# Fitting a nanobody to a *Sinomonas atrocyanea* lipoprotein

Let's begin with the surface our nanobody covers. On this lipoprotein from *Sinomonas atrocyanea*, helices present a patch of valines, leucine, isoleucine and tyrosines. Around it lie polar side chains and loops rich in glycine, serine and threonine.

Here is the target: MLVPALLTAAALGLSGCSAQLSTKDSCAQYQSIEKNVSTLGGTPSSSQVSGVASQMGTLAQKASDDVKKDIAAIAEGLEGYANGDQSALSTSKVSGAVSHLHTVCSAG

And here is the starting nanobody: EVQLQASGGGFVQPGGSLRLSCAASGYTSNYYVVGWFRQAPGKEREFVSAILKYLVPVTYYADSVKGRFTISRDNSKNTVYLQMNSLRAEDTATYYCAPGKRAPGVRDPSGYDYWGQGTQVTVSS

Every structure we discuss is computed, and every change in binding is a model's estimate of the interface, not a measurement. Each variant is built from, and compared with, the best design so far, which we call the incumbent. Substitutions are always in the binder, and numbering runs sequentially along each chain, without an antibody scheme.

## Tyr32→Arg, Tyr54→Ser and Thr59→Val

Tyr32, in CDR1, hydrogen-bonds to the backbone of target Leu89 and rests against Ser95 and Val98. In CDR2, Tyr54 meets target Glu34, Val98 and His102, while Thr59 has no consistent partner.

The variant ranks far lower, and the model cannot place it reliably. Removing both aromatic rings from around target Val98 is a plausible cause, though we cannot separate the substitutions.

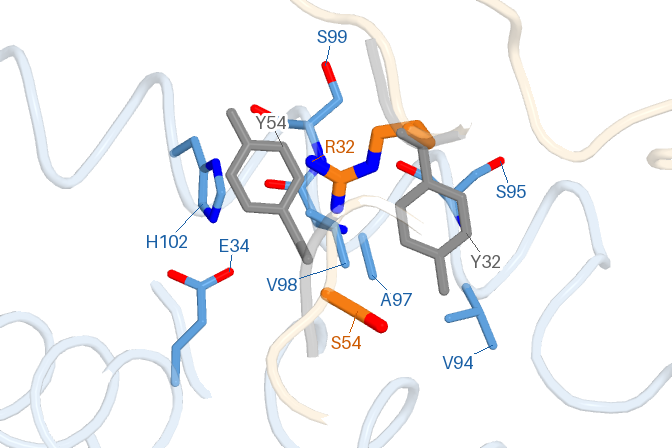
Tyr32→Arg and Tyr54→Ser overlaid on the incumbent's pose, with old side chains gray, new ones orange, and target residues, including Glu34, Val98 and His102, blue. Throughout, dashed lines are the polar contacts of just the one model drawn; the text goes by what most predictions agree on, which may be fewer bonds.

## Val56→Asn and Val106→Leu

Val56, in CDR2, sits among target Pro44, Val49 and Leu89. Val106, in CDR3, makes no lasting contact.

This pair is predicted to be severely damaging, leaving no dependable arrangement to inspect. I suspect the asparagine, whose amide would find few hydrogen-bond partners among those nonpolar side chains.

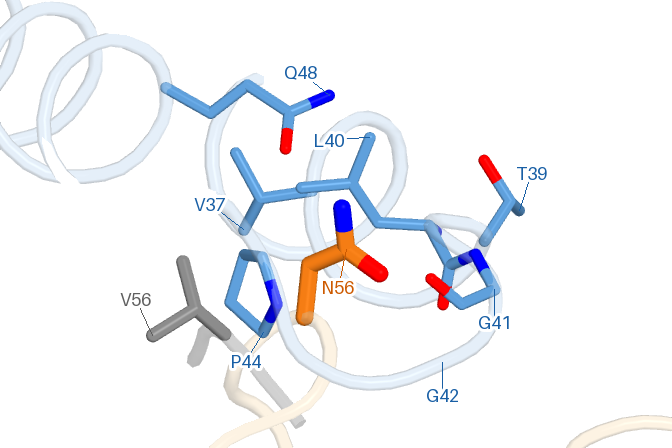
Val56→Asn superimposed on the incumbent's pose, near target Val37, Leu40 and Pro44.

## Tyr32→Trp

Now consider a single substitution, enlarging the ring that touches target Ser95 and Val98 and bonds to the Leu89 backbone.

It underperforms in silico. Tryptophan keeps those interactions and adds contact with target Leu89 and Val94, but binder Val56 loses target Val49. Perhaps the bulkier ring shifts CDR2, so that a local gain costs fit elsewhere.

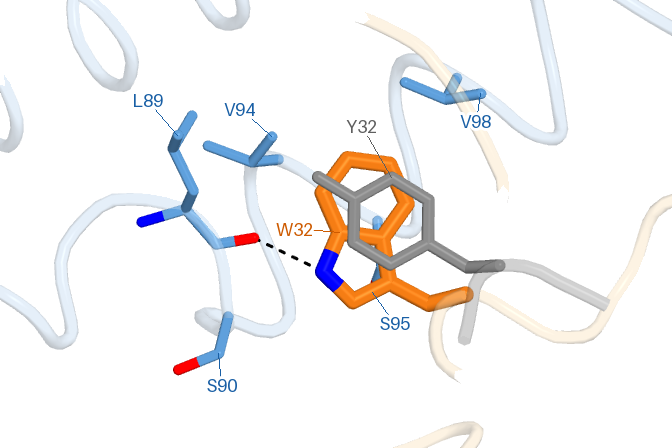
Tyr32→Trp beside target Leu89, Val94, Ser95 and Val98.

## Tyr32→Arg, Leu52→Ala and Ala103→Glu

Tyr32 and CDR2's Leu52 both engage target Leu89, and Ala103, in CDR3, lies against target Ser90.

The result falls far below the incumbent, with no trustworthy binding geometry. Both variants carrying Arg32 have now fared badly, which may mean charge is unwelcome there, but neither tests it alone.

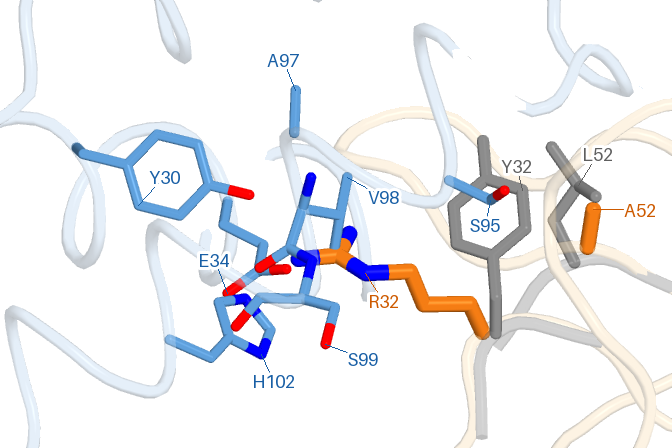
Tyr32→Arg and Leu52→Ala laid over the incumbent's pose, with target Tyr30, Glu34, Ser95 and Val98.

## Tyr54→Asn, Leu55→Tyr and Pro57→Ile

These all fall in CDR2. Tyr54 contacts target Glu34, Val98 and His102; Leu55 reaches target Ile74 and Val98; Pro57 grazes target Leu40 and Gly42.

The prediction is heavy damage, and the complex is too uncertain to read. Lost aromatic contact, crowding at position 55 or a loop loosened without its proline could each contribute.

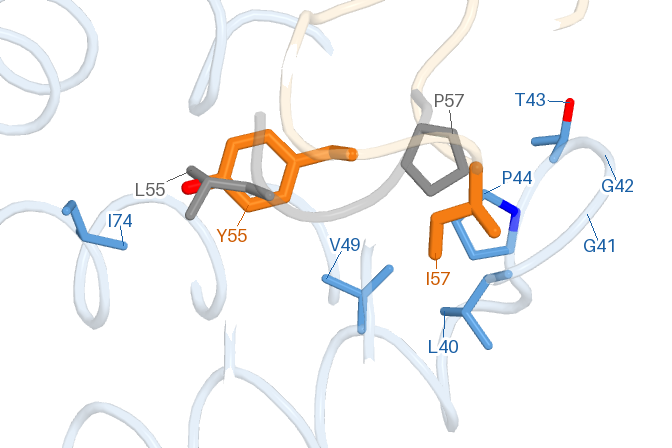
Leu55→Tyr and Pro57→Ile mapped onto the incumbent's pose, near target Leu40, Gly42, Pro44 and Ile74.

## Leu55→Val and Pro57→Gln

Here the leucine against target Ile74 and Val98 gets shorter, and the proline beside target Leu40 and Gly42 turns polar.

This variant ranks much lower, and its placement is unreliable. Valine may lack the necessary reach, or glutamine may let the loop lose its shape.

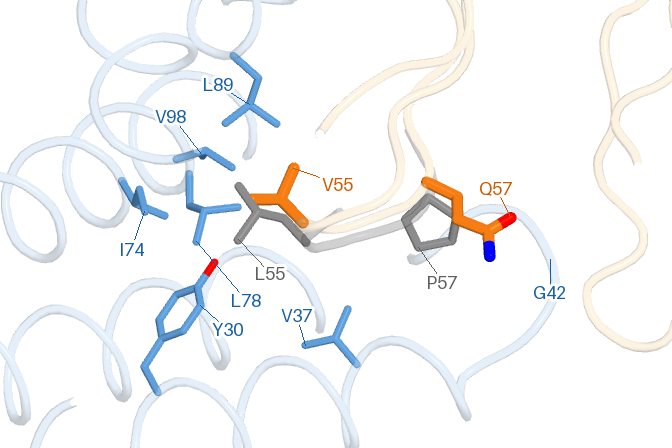
Leu55→Val and Pro57→Gln with target Val37, Gly42, Ile74 and Val98.

## Arg102→Glu

What about reversing a charge in CDR3? Arg102 only brushes target Ser95.

The substitution is predicted to be advantageous, and this variant becomes the incumbent. Glu102 itself still just skims that serine. Elsewhere, the backbones of binder Ser29 and Asn30 gain hydrogen bonds to target His102 and Ser99, respectively, while binder Leu55 loses target Val98. The local contacts don't explain the gain; a small resettling of the binder might.

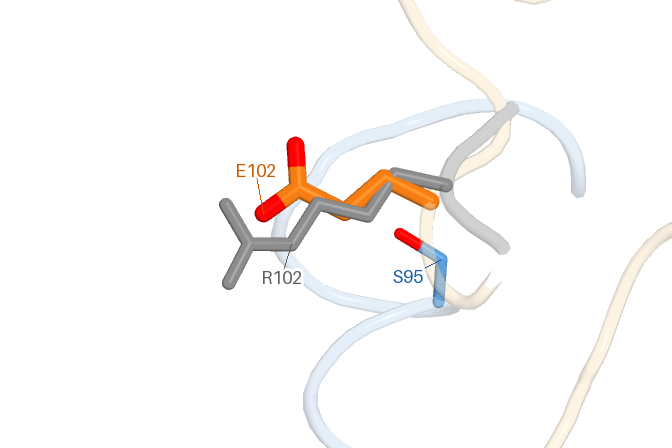
Arg102→Glu next to target Ser95.

## Tyr54→Met

A flexible, sulfur-containing chain replaces the ring lying against target Glu34, Val98 and His102.

It is predicted to be tolerated, ranking about level, so the incumbent stays. Met54 keeps the latter two contacts. Binder Leu55 regains target Val98, binder Val56 trades target Tyr81 and Leu89 for Val37 and Val52, and binder Asn30 loses its hydrogen bond. The changes seem to cancel, suggesting that the ring is dispensable if nonpolar bulk remains.

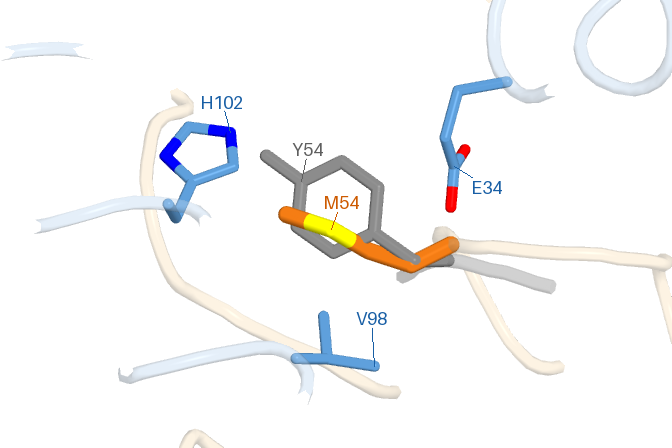
Tyr54→Met among target Glu34, Val98 and His102.

## Tyr32→Phe, Leu55→Arg and Glu102→Asp

Tyr32 bonds to the backbone of target Leu89. Leu55 now touches target Ile74 and Leu89, with its backbone bonded to target Glu34, and Glu102 lies at the edge of target Ser95.

In silico, the combination underperforms badly and yields no credible complex. Arginine would bring charge into a greasy site, and phenylalanine lacks tyrosine's hydrogen-bonding hydroxyl. Either could matter.

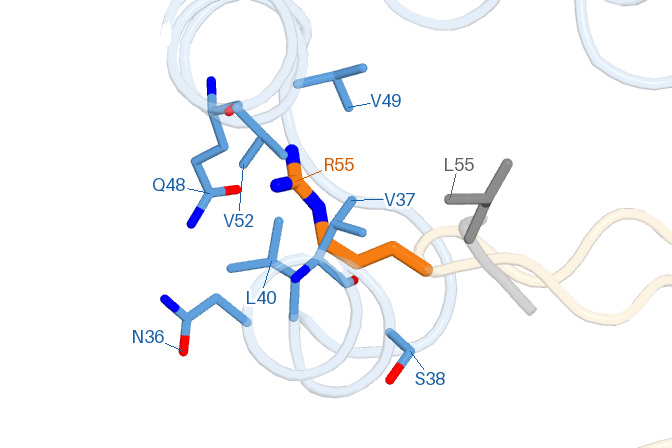
Leu55→Arg overlaid on the incumbent's pose, near target Val37, Leu40, Val49 and Val52.

## Val56→Arg, Ala103→Val and Pro104→Ile

In the incumbent, Val56 nestles against target Pro44, Tyr81 and Leu89. Over in CDR3, Ala103 meets target Ser90, and Pro104 meets target Thr91 and Ser92.

We see a steep drop in rank, with no reliable docking. As with asparagine earlier, a polar group at position 56 is a likely problem, although the CDR3 substitutions may share the blame.

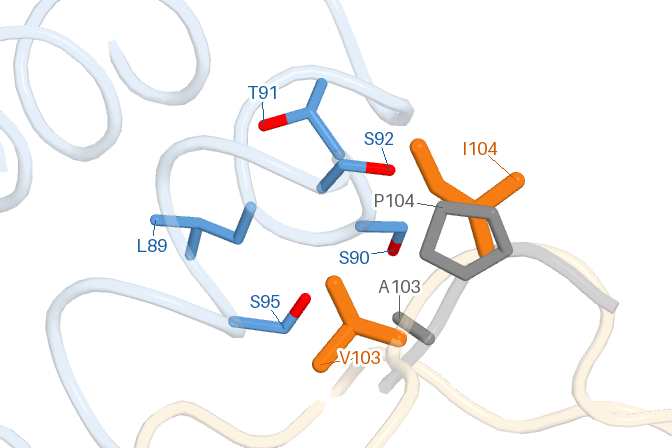
Pro104→Ile and Ala103→Val superimposed on the incumbent's pose, beside target Ser90, Thr91 and Ser92.

## Ser29→Arg, Leu55→Phe and Pro57→Asn

Ser29, in CDR1, bonds through its backbone to target His102. Leu55 leans on target Ile74 and Leu89, and Pro57 on target Gly42.

The set is predicted to be strongly damaging, and its contacts are uncertain. Every variant replacing Leu55 and Pro57 together has dropped sharply, hinting that this stretch needs a particular shape as well as hydrophobicity.

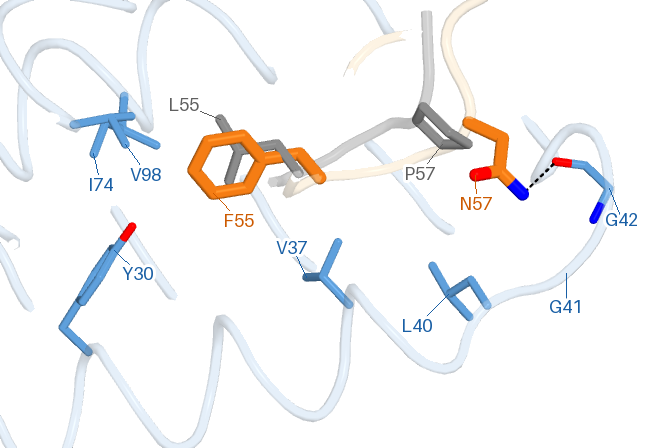
Leu55→Phe and Pro57→Asn with target Leu40, Gly42, Ile74 and Val98.

## Tyr54→Met, Val56→Leu and Ala103→Leu

Methionine again replaces the tyrosine at target Glu34, Val98 and His102. Leucines replace Val56, against target Pro44, Tyr81 and Leu89, and Ala103, against target Ser90.

This variant outperforms the incumbent in silico, and all three substitutions carry forward. Met54 touches target Val98, while Leu56 spans target Val37, Pro44, Val49 and Val52. The Leu103 backbone hydrogen-bonds to target Ser95 and the backbone of Ser92. Binder Asn30, Leu55 and Pro57 gain contacts, though binder Ser29, Asn30 and Tyr60 lose hydrogen bonds.

Since methionine alone makes little difference, the gain probably involves one or both leucines, perhaps through Leu56 filling the nonpolar patch more completely.

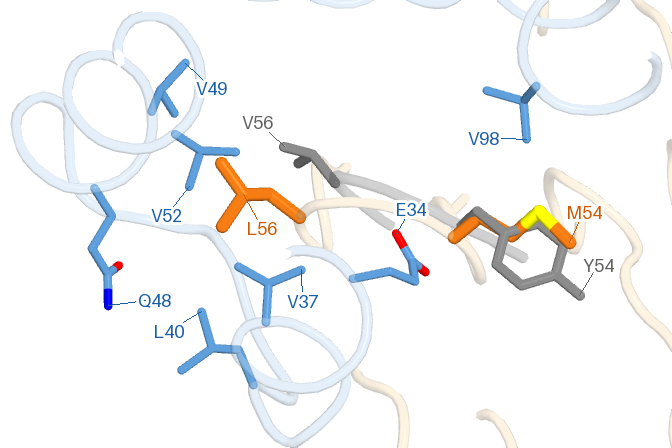
Val56→Leu and Tyr54→Met among target Val37, Val49, Val52 and Val98.

## Val106→Ile

Val106 now rests against target Ser90, and isoleucine adds one carbon.

The ranking is essentially unchanged, so we keep valine. Isoleucine touches the same serine, and its extra bulk apparently finds nothing more to cover.

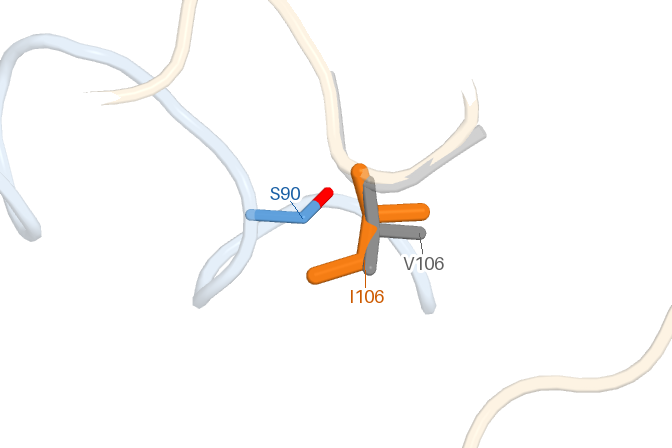
Val106→Ile beside target Ser90.

## Pro104→Asp and Gly105→Asp

These CDR3 neighbors make only glancing contact with target Ser90, and both become acidic.

The pair ranks higher and joins the incumbent. Asp104 hydrogen-bonds to target Ser92, and Asp105 to target Ser90. The binder's Val106 backbone also bonds to that Ser90, and its Tyr32 gains target Val94. Carboxylates are good acceptors for serine hydroxyls, which plausibly explains the benefit.

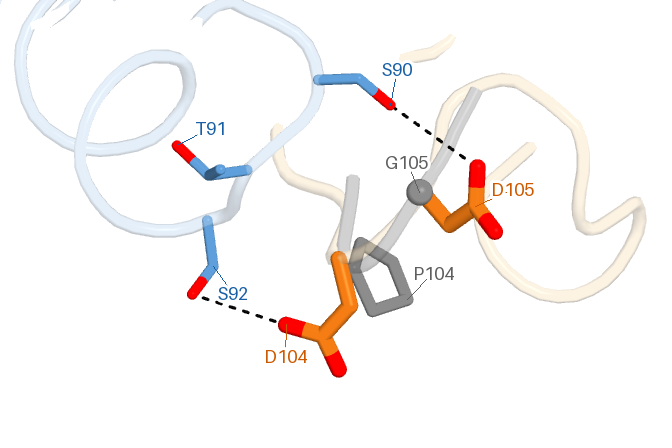
Pro104→Asp and Gly105→Asp along target Ser90, Thr91 and Ser92.

## Ser29→Gly and Asp105→Leu

Ser29 has no steady partner at this point, whereas Asp105 bonds to target Ser90.

The variant ranks lower and is set aside. Neither new residue holds a contact. Binder Tyr32 gains target His102 but loses Val94, Ser95 and its bond to Leu89, while binder Leu55 picks up target Tyr30 and Glu34. Losing the aspartate may let the binder slip, though glycine's flexibility could contribute.

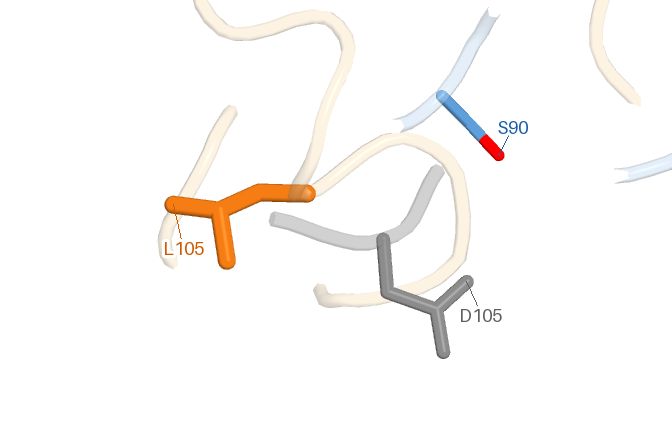
Asp105→Leu near target Ser90.

## Asp104→Tyr

An aromatic ring replaces the carboxylate that hydrogen-bonds to target Ser92.

The substitution is predicted to be damaging, so aspartate stays. Tyr104 lies against the serine without bonding to it, and binder Glu102 and Val106 lose their hydrogen bonds to target Ser99 and Ser90. A short acceptor here seems to help align its neighbors.

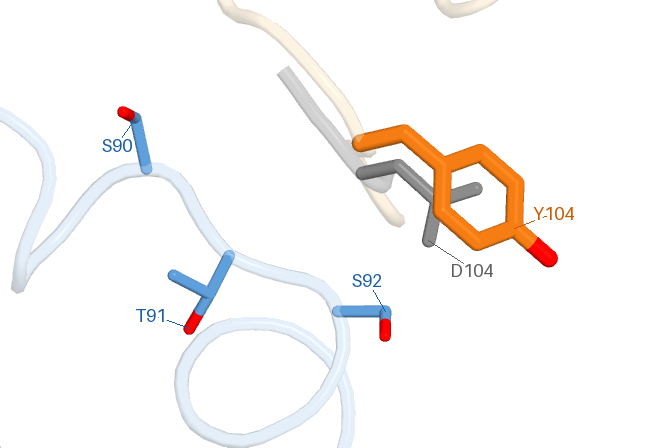
Asp104→Tyr with target Ser90, Thr91 and Ser92.

## Tyr54→Met, Val56→Leu, Arg102→Glu, Ala103→Leu, Pro104→Asp and Gly105→Asp together

Our best design carries these six substitutions. It ranks far higher than the start, and its interface is predicted with confidence.

Its sequence is: EVQLQASGGGFVQPGGSLRLSCAASGYTSNYYVVGWFRQAPGKEREFVSAILKMLLPVTYYADSVKGRFTISRDNSKNTVYLQMNSLRAEDTATYYCAPGKELDDVRDPSGYDYWGQGTQVTVSS

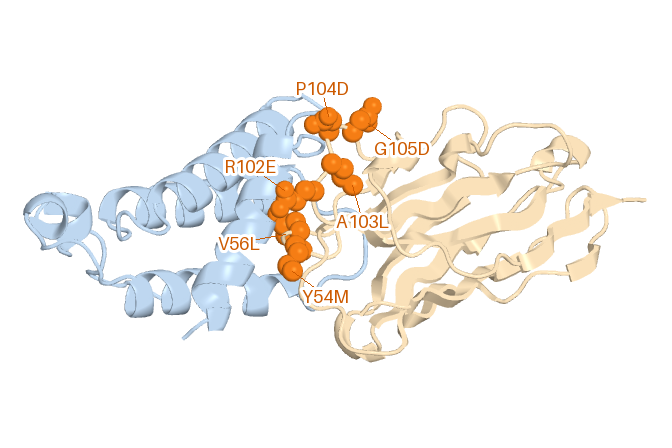
The whole final complex, with the target pale blue, the binder pale orange, and side chains that differ from the start as orange spheres.

So what does this target want? At the hydrophobic patch, the predictions favor a nonpolar CDR2: methionine or tyrosine at binder position 54, leucines at 55 and 56, and proline at 57. Much of that evidence comes from combined substitutions, so individual roles remain inferences. In CDR1, they favor tyrosine over tryptophan at 32, bonded to the backbone of target Leu89.

Along the serine-rich edge, they favor hydrogen-bond partners in CDR3: glutamate over arginine at 102, a well-placed backbone at 103, and aspartates at 104 and 105. Valine and isoleucine serve about equally at 106.

They argue against polar or charged side chains at 55 and 56, small polar ones at 54, arginine at 32, replacing Leu55 and Pro57 together, and exchanging either aspartate for a bulky, uncharged residue.